A nanobody against a hemerythrin-like domain

The surface this nanobody covers is mostly helical, formed by two stretches of the target chain in which hydrophobic side chains lie among polar and charged ones. It belongs to a hemerythrin-like domain-containing protein from Candidatus Moranbacteria.

The target sequence: MNREIIIELKDEHRRIITLLNEVDMNGSQEKVKELILALQGIVVQHLHKEDTLIYPELLHSKNESIIMLGNGFLHSMTEYSVIFVDVTRRILESTNQFDSLLKEDYKKIKDKIKDRIFIEEKALFPVYEGLGEKQL

The starting nanobody: QVKLEESGGGLVQAGGSLRLSCAASGRTFSNLFIGWFRQTPGKERELVAAIALGFDFTHYADSVKGRFTISRDNAKSTVYLQMNSLKPEDTAVYYCAALDFAANWAYWGPGTQVTVSS

Computed backbone of the complex, before any changes:
């Protein structure tokens, strides 16, 4: 029974959303880079917790539909992770003002992360919590 | 809360192709996947293919991988199953179904017959 891990993951989601919204790509580059470093730290640890504590339980379920759901979430997480790493690296390595392409790419990954968080809280986490009650 | 209706079944010779359609209406945001199942008389339904509604992911049974392709058209609220290189063992009633957020296949279409002659 790991309700405590779901509480932690949801708290991290709120912190991630707060950091994402605080980034102003038209503002101070120093402030943006500071926020992006904080965001990278929390996202890396968040994904590690999901990868080690959440997904194994879904993928080893006896329920074929839960396995399929786990594989789907894990597959799409890899796609978003690659984009996140690329965009944050380009921000941190910038020596000039952020160009319009980088600003657009940031908005896209911010929106994708928010959509991902919504589906995790709506579906992934409740399914995980249900495994502790039904899988004996 | 979601209503599903299949179309496009019929009779086809072995090696041929068919395209099934699953029209979805109602509250699709409450569902994670749309899937295609098939059933032969006296056997349980088996999952053939599924497509996620909220992210880019598809799933196929081993028996159809490489021959069948699932896709969706969000503007038409329709999921398609393109079936190529059909074999007599693909003969079945094909059902469209929706997986809810509790990981239950809770909503089903009425089914469409696919018959593959040798």

Every structure and outcome here is a computed prediction, plausible but untested by experiment. Residues are numbered sequentially along each chain, without an antibody numbering scheme.

At the start, the binder's Phe33, Ala50, His59 and Trp105 gather around target Met68. Binder Phe55 and Phe57 lie over target Gly72 and its neighbours, while binder Leu32 and Phe101 reach target Ala123. Each round makes one or more swaps in the template, meaning the best design so far.

1. Suppose we swap the binder's Ala50 to Met, Phe101 to Gln and Ala102 to Asn: what happens to binding? Predicted binding decreases, so the template stands. Ala50 in CDR2 sits against target Met68; in CDR3, Phe101 rests on target Lys122 and Ala123, and Ala102 grazes target Val127. The variant cannot be placed reliably on the target. Crowding or lost hydrophobic contact could be responsible, but no single swap can be blamed.

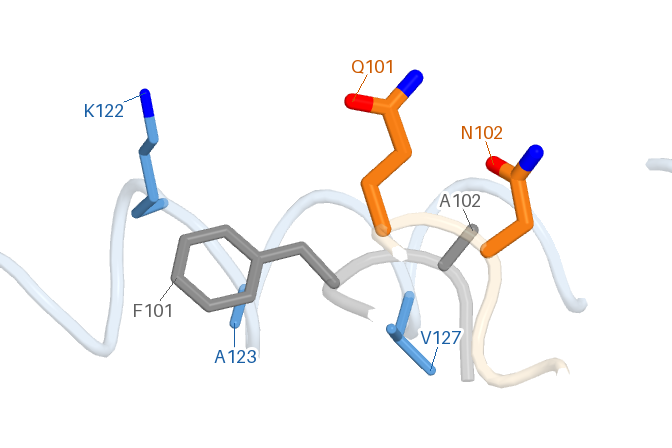
Phe101 to Gln and Ala102 to Asn laid onto the template's pose, with old side chains gray, new ones orange, and target Lys122, Ala123 and Val127 blue. In every panel, a dashed line is a polar contact in that particular model; only those that persist from model to model count as bonds in the text.

2. If the Phe33 to Gly variant were made, would it lose grip on the target? Yes, its grip is expected to loosen, and Phe33 stays. This CDR1 ring presses against target Met68. The variant's position is uncertain, but glycine has no side chain and presumably leaves a gap beside the methionine.

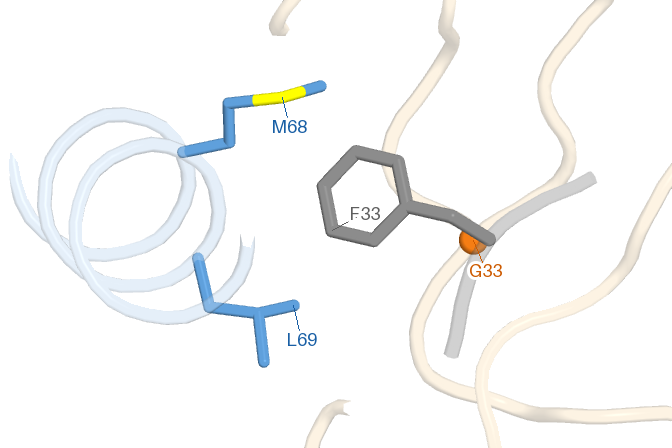
Phe33 to Gly, beside target Met68 and Leu69.

3. Briefly, what do Phe55 to Asp, Phe101 to Tyr and Ala103 to Gly do to binding? They impair it in the prediction, and none is kept. Binder Phe55 in CDR2 covers target Gly72, Phe73 and Ser76. In CDR3, Phe101 meets target Lys122 and Ala123, and Ala103 brushes target Ser65, Ile66 and Val127. Putting a charge where a ring lay could be costly, but with three swaps and no trustworthy structure, that remains a guess.

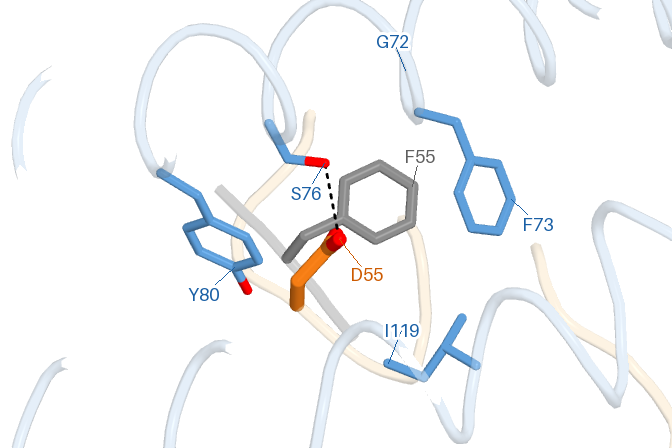
Phe55 to Asp, near target Gly72, Phe73 and Ser76.

4. Where would you sort the combination of Ser30 to Asp, Asn31 to Leu and Ala52 to Ser: stronger binder, weaker binder or no change? It is a stronger binder as modelled, and all three swaps enter the template. Positions 30 and 31 in CDR1 and 52 in CDR2 make no consistent contact with the target before or after, so the contacts do not explain the gain. An effect on loop shape is possible.

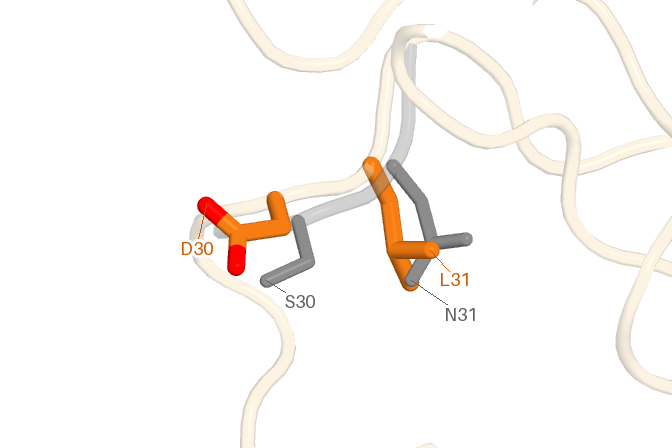
Ser30 to Asp and Asn31 to Leu, with no target residue near enough to draw.

5. Would you estimate that Phe57 to Ile improves, impairs or maintains binding? It likely impairs it, by a large predicted margin, and the template keeps Phe57. This CDR2 ring lies across target Asn71, Gly72 and His75. A glycine leaves a shallow space on a helix, which may fit a phenyl ring much better than a branched side chain. The variant finds no convincing placement.

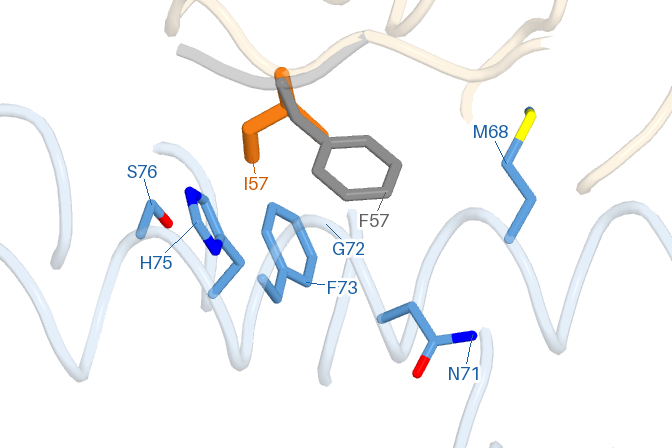
Phe57 to Ile laid onto the template's pose, near target Asn71, Gly72 and His75.

6. Say we introduce Phe101 to Trp: what happens to binding? Predicted binding increases, and Trp101 joins the template. The old CDR3 ring rests on target Lys122 and Ala123, whereas the broader indole meets target Phe118 and Ile119, plausibly a better hydrophobic match.

Contacts shift elsewhere too. The binder's framework Leu47 now touches target Met68, and binder His59 hydrogen-bonds to target Glu64. Binder Asp56 gains a backbone hydrogen bond to target His75 and is no longer near the like charge of target Glu79, while binder Leu32 leaves target Ala123. The benefit may come from this whole adjustment.

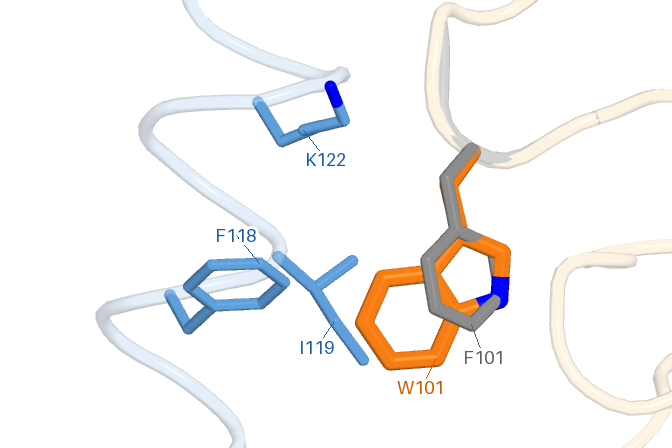
Phe101 to Trp, with the old binder laid onto the new pose beside target Phe118, Ile119 and Lys122.

7. Would a Phe33 to Leu variant lose its hold on the target? Yes, its modelled hold loosens greatly, and the swap is dropped. Phe33 contacts target Met68, and with leucine there the complex has no dependable arrangement. Together with the glycine result, this suggests that being hydrophobic is not enough. Aromatic rings pair well with methionine sulfur, and leucine also has less reach.

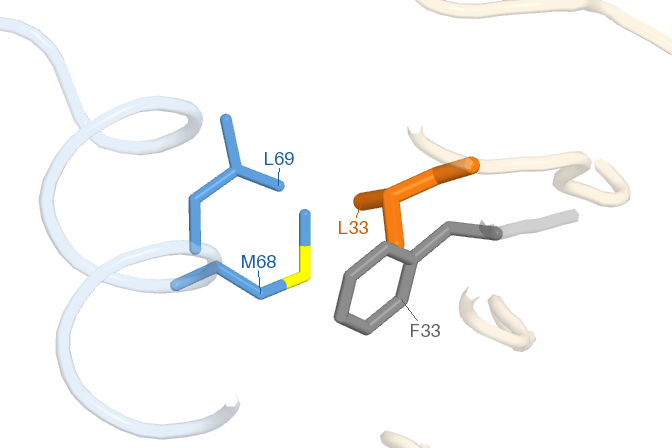
Phe33 to Leu, beside target Met68 and Leu69.

8. How does Phe57 to Trp affect binding? It impairs predicted binding severely, so the template is unchanged. Phe57 fits against target Asn71, Gly72 and His75, while the tryptophan variant has no clear position. Since isoleucine also fares poorly, the site seems to need a particular size and shape, which aromatic character alone does not supply.

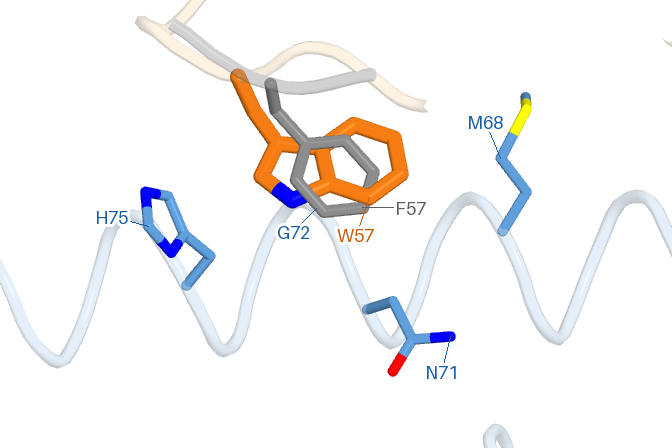
Phe57 to Trp, near target Met68, Asn71, Gly72 and His75.

9. Which bin takes Asp56 to Gly: stronger, weaker or unchanged? It is computed to be a far weaker binder, and Asp56 stays. This CDR2 residue makes a backbone hydrogen bond to target His75, and the variant is too uncertain to show whether the bond survives. Glycine can form backbone bonds too, so the cost may lie in added flexibility between the binder's Phe55 and Phe57.

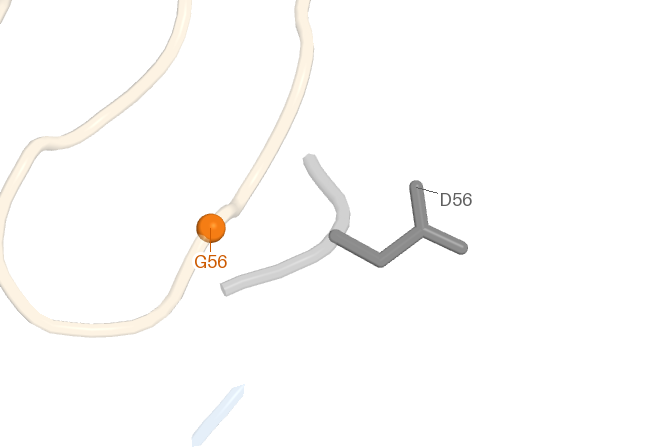
Asp56 to Gly, with no target residue near enough to draw.

10. What is your estimate for Gly54 to Gln: is binding improved, impaired or maintained? It is likely improved, according to the prediction, and Gln54 is carried forward. Glycine at this CDR2 position has no lasting contact, but glutamine reaches target Ile119, probably using the nonpolar stem of its side chain. Neighbouring binder Phe55 also regains the contact with target Phe73 seen at the start.

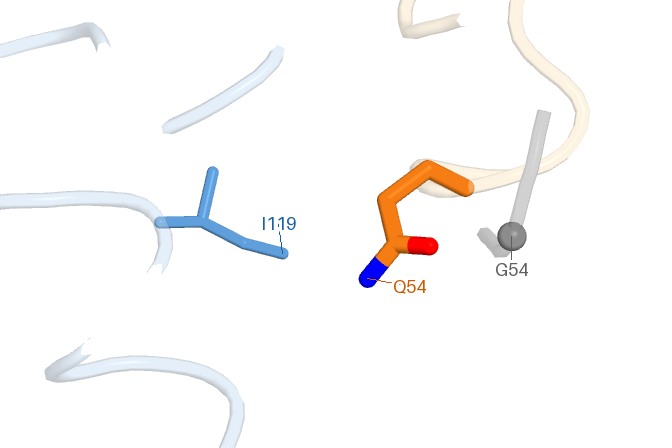
Gly54 to Gln, beside target Ile119.

11. Suppose we swap Leu32 to Val: what becomes of binding? Predicted binding decreases sharply, and the template keeps Leu32. By now this CDR1 residue leans on target Ile119. Valine is shorter and branches closer to the backbone, so it may fall short of that partner, though there is no reliable structure of the variant to confirm it.

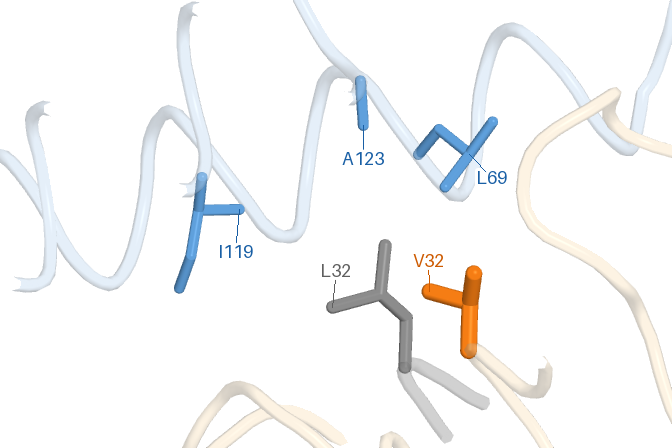
Leu32 to Val, near target Leu69, Ile119 and Ala123.

12. With Ser52 to Ala, Gln54 to Gly and Trp101 to Phe, would the binder lose grip? Yes, its predicted grip loosens a great deal, and the template stands. Binder position 52 has no steady contact either way. Gly54 only skims target Ile119, where Gln54 sits snugly, and the ring at 101 leaves target Phe118 and Ile119 for Lys122 and Ala123.

Binder Leu32 recovers target Ala123, but binder Leu47 loses target Glu64 and Met68, and binder Asp56 loses its bond to target His75. This largely mirrors round 6, suggesting that Trp101 influences how the whole binder sits, although the loss cannot be divided among the three swaps.

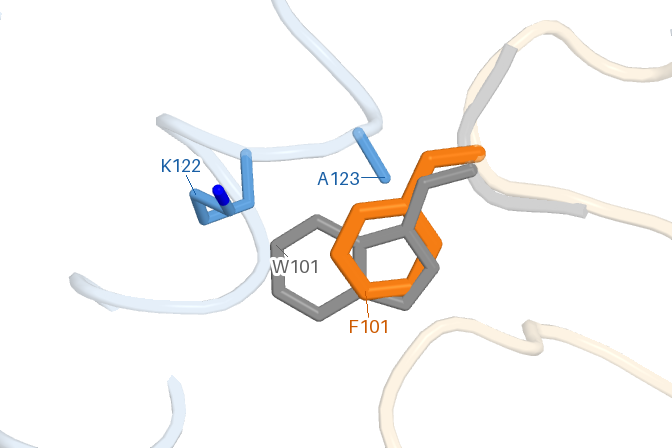
Trp101 to Phe, with the old binder laid onto the new pose beside target Lys122 and Ala123.

13. Briefly, what does Phe57 to Leu do to binding? It impairs modelled binding heavily and is not kept. The ring's contacts with target Asn71, Gly72 and His75 give way to an uncertain placement. Leucine branches differently from isoleucine yet also fares badly, as does the larger tryptophan, which supports the inference that this spot suits a flat ring of modest size.

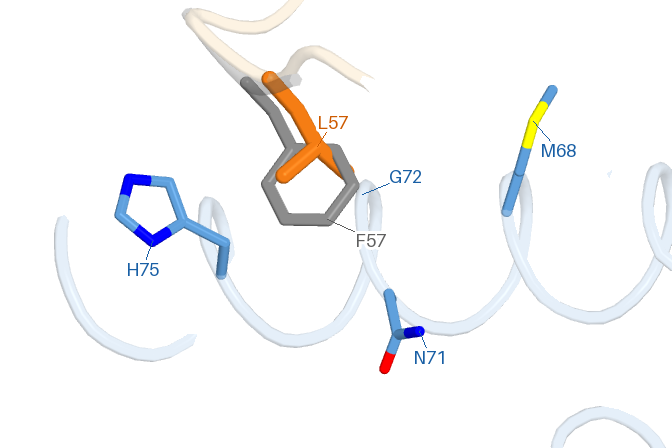
Phe57 to Leu, near target Met68, Asn71, Gly72 and His75.

14. How would you sort Leu99 to Ile: stronger binder, weaker binder or no change? It is predicted to be a much weaker binder, so Leu99 remains. This CDR3 residue only brushes target Met68 and Leu69, yet the variant cannot be placed with confidence. Such light contacts do not explain the loss; branching next to the backbone may disturb the loop.

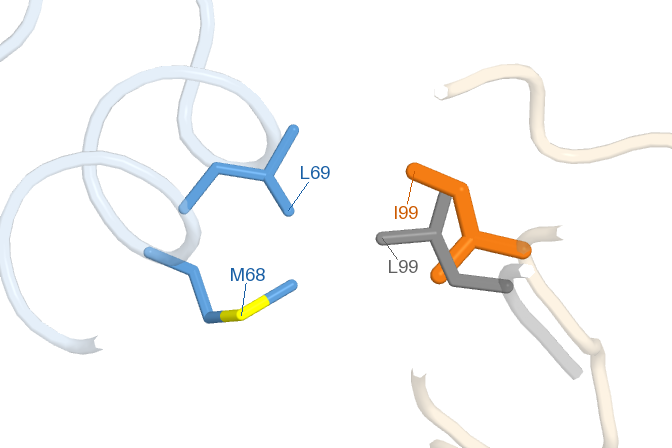
Leu99 to Ile, near target Met68 and Leu69.

15. Would you estimate that Gln54 to Tyr, Asp56 to Ser and Trp105 to Phe improve, impair or maintain binding? They likely impair it, with a large computed loss, and the template is retained. Binder Gln54 touches target Ile119, and binder Asp56 bonds to target His75. Trp105 in CDR3 lies against target Ser65, Met68 and Leu136 and hydrogen-bonds to that serine. Phenylalanine lacks tryptophan's ring NH, but the variant has no settled position and any of the swaps could contribute.

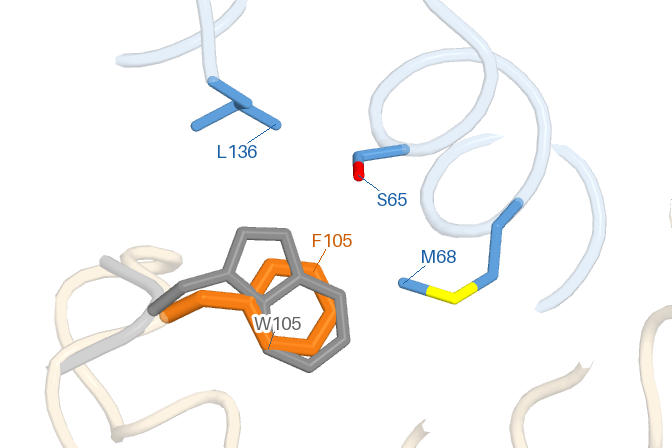
Trp105 to Phe laid onto the template's pose, near target Ser65, Met68 and Leu136.

The best design overall is the template from round 10, carrying Ser30 to Asp, Asn31 to Leu, Ala52 to Ser, Gly54 to Gln and Phe101 to Trp. It is predicted to be far better than the start, with moderate confidence in its modelled interface.

Its sequence: QVKLEESGGGLVQAGGSLRLSCAASGRTFDLLFIGWFRQTPGKERELVAAISLQFDFTHYADSVKGRFTISRDNAKSTVYLQMNSLKPEDTAVYYCAALDWAANWAYWGPGTQVTVSS

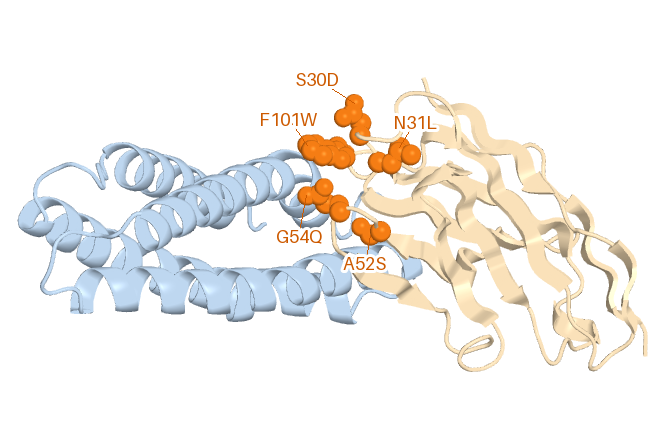
The whole final complex, with the target pale blue, the binder pale orange and the side chains that differ from the start as orange spheres.

So what does this target want from a binder? The predictions favor aromatic rings matched in size to three patches. Around target Met68, they favor the binder's Phe33, accompanied by Leu47, Ala50, His59 and Trp105, with the last two hydrogen-bonding to target Glu64 and Ser65 respectively. Over target Gly72, they favor phenylalanine at binder position 57, alongside Phe55 and with Asp56 bonded to target His75. At target Phe118 and Ile119, they favor the binder's larger Trp101, with its Leu32 and Gln54 long enough to reach the isoleucine.

They disfavor removing the ring at binder position 33, using a branched or larger side chain at 57, shortening Leu32, or placing glycine at 56 or isoleucine at 99. The case for keeping Ala50, Phe55 and Trp105 is less direct, since each changes only alongside other swaps, and Leu47 and His59 are never varied. On this surface, even a swap between similar hydrophobic residues can carry a large predicted cost.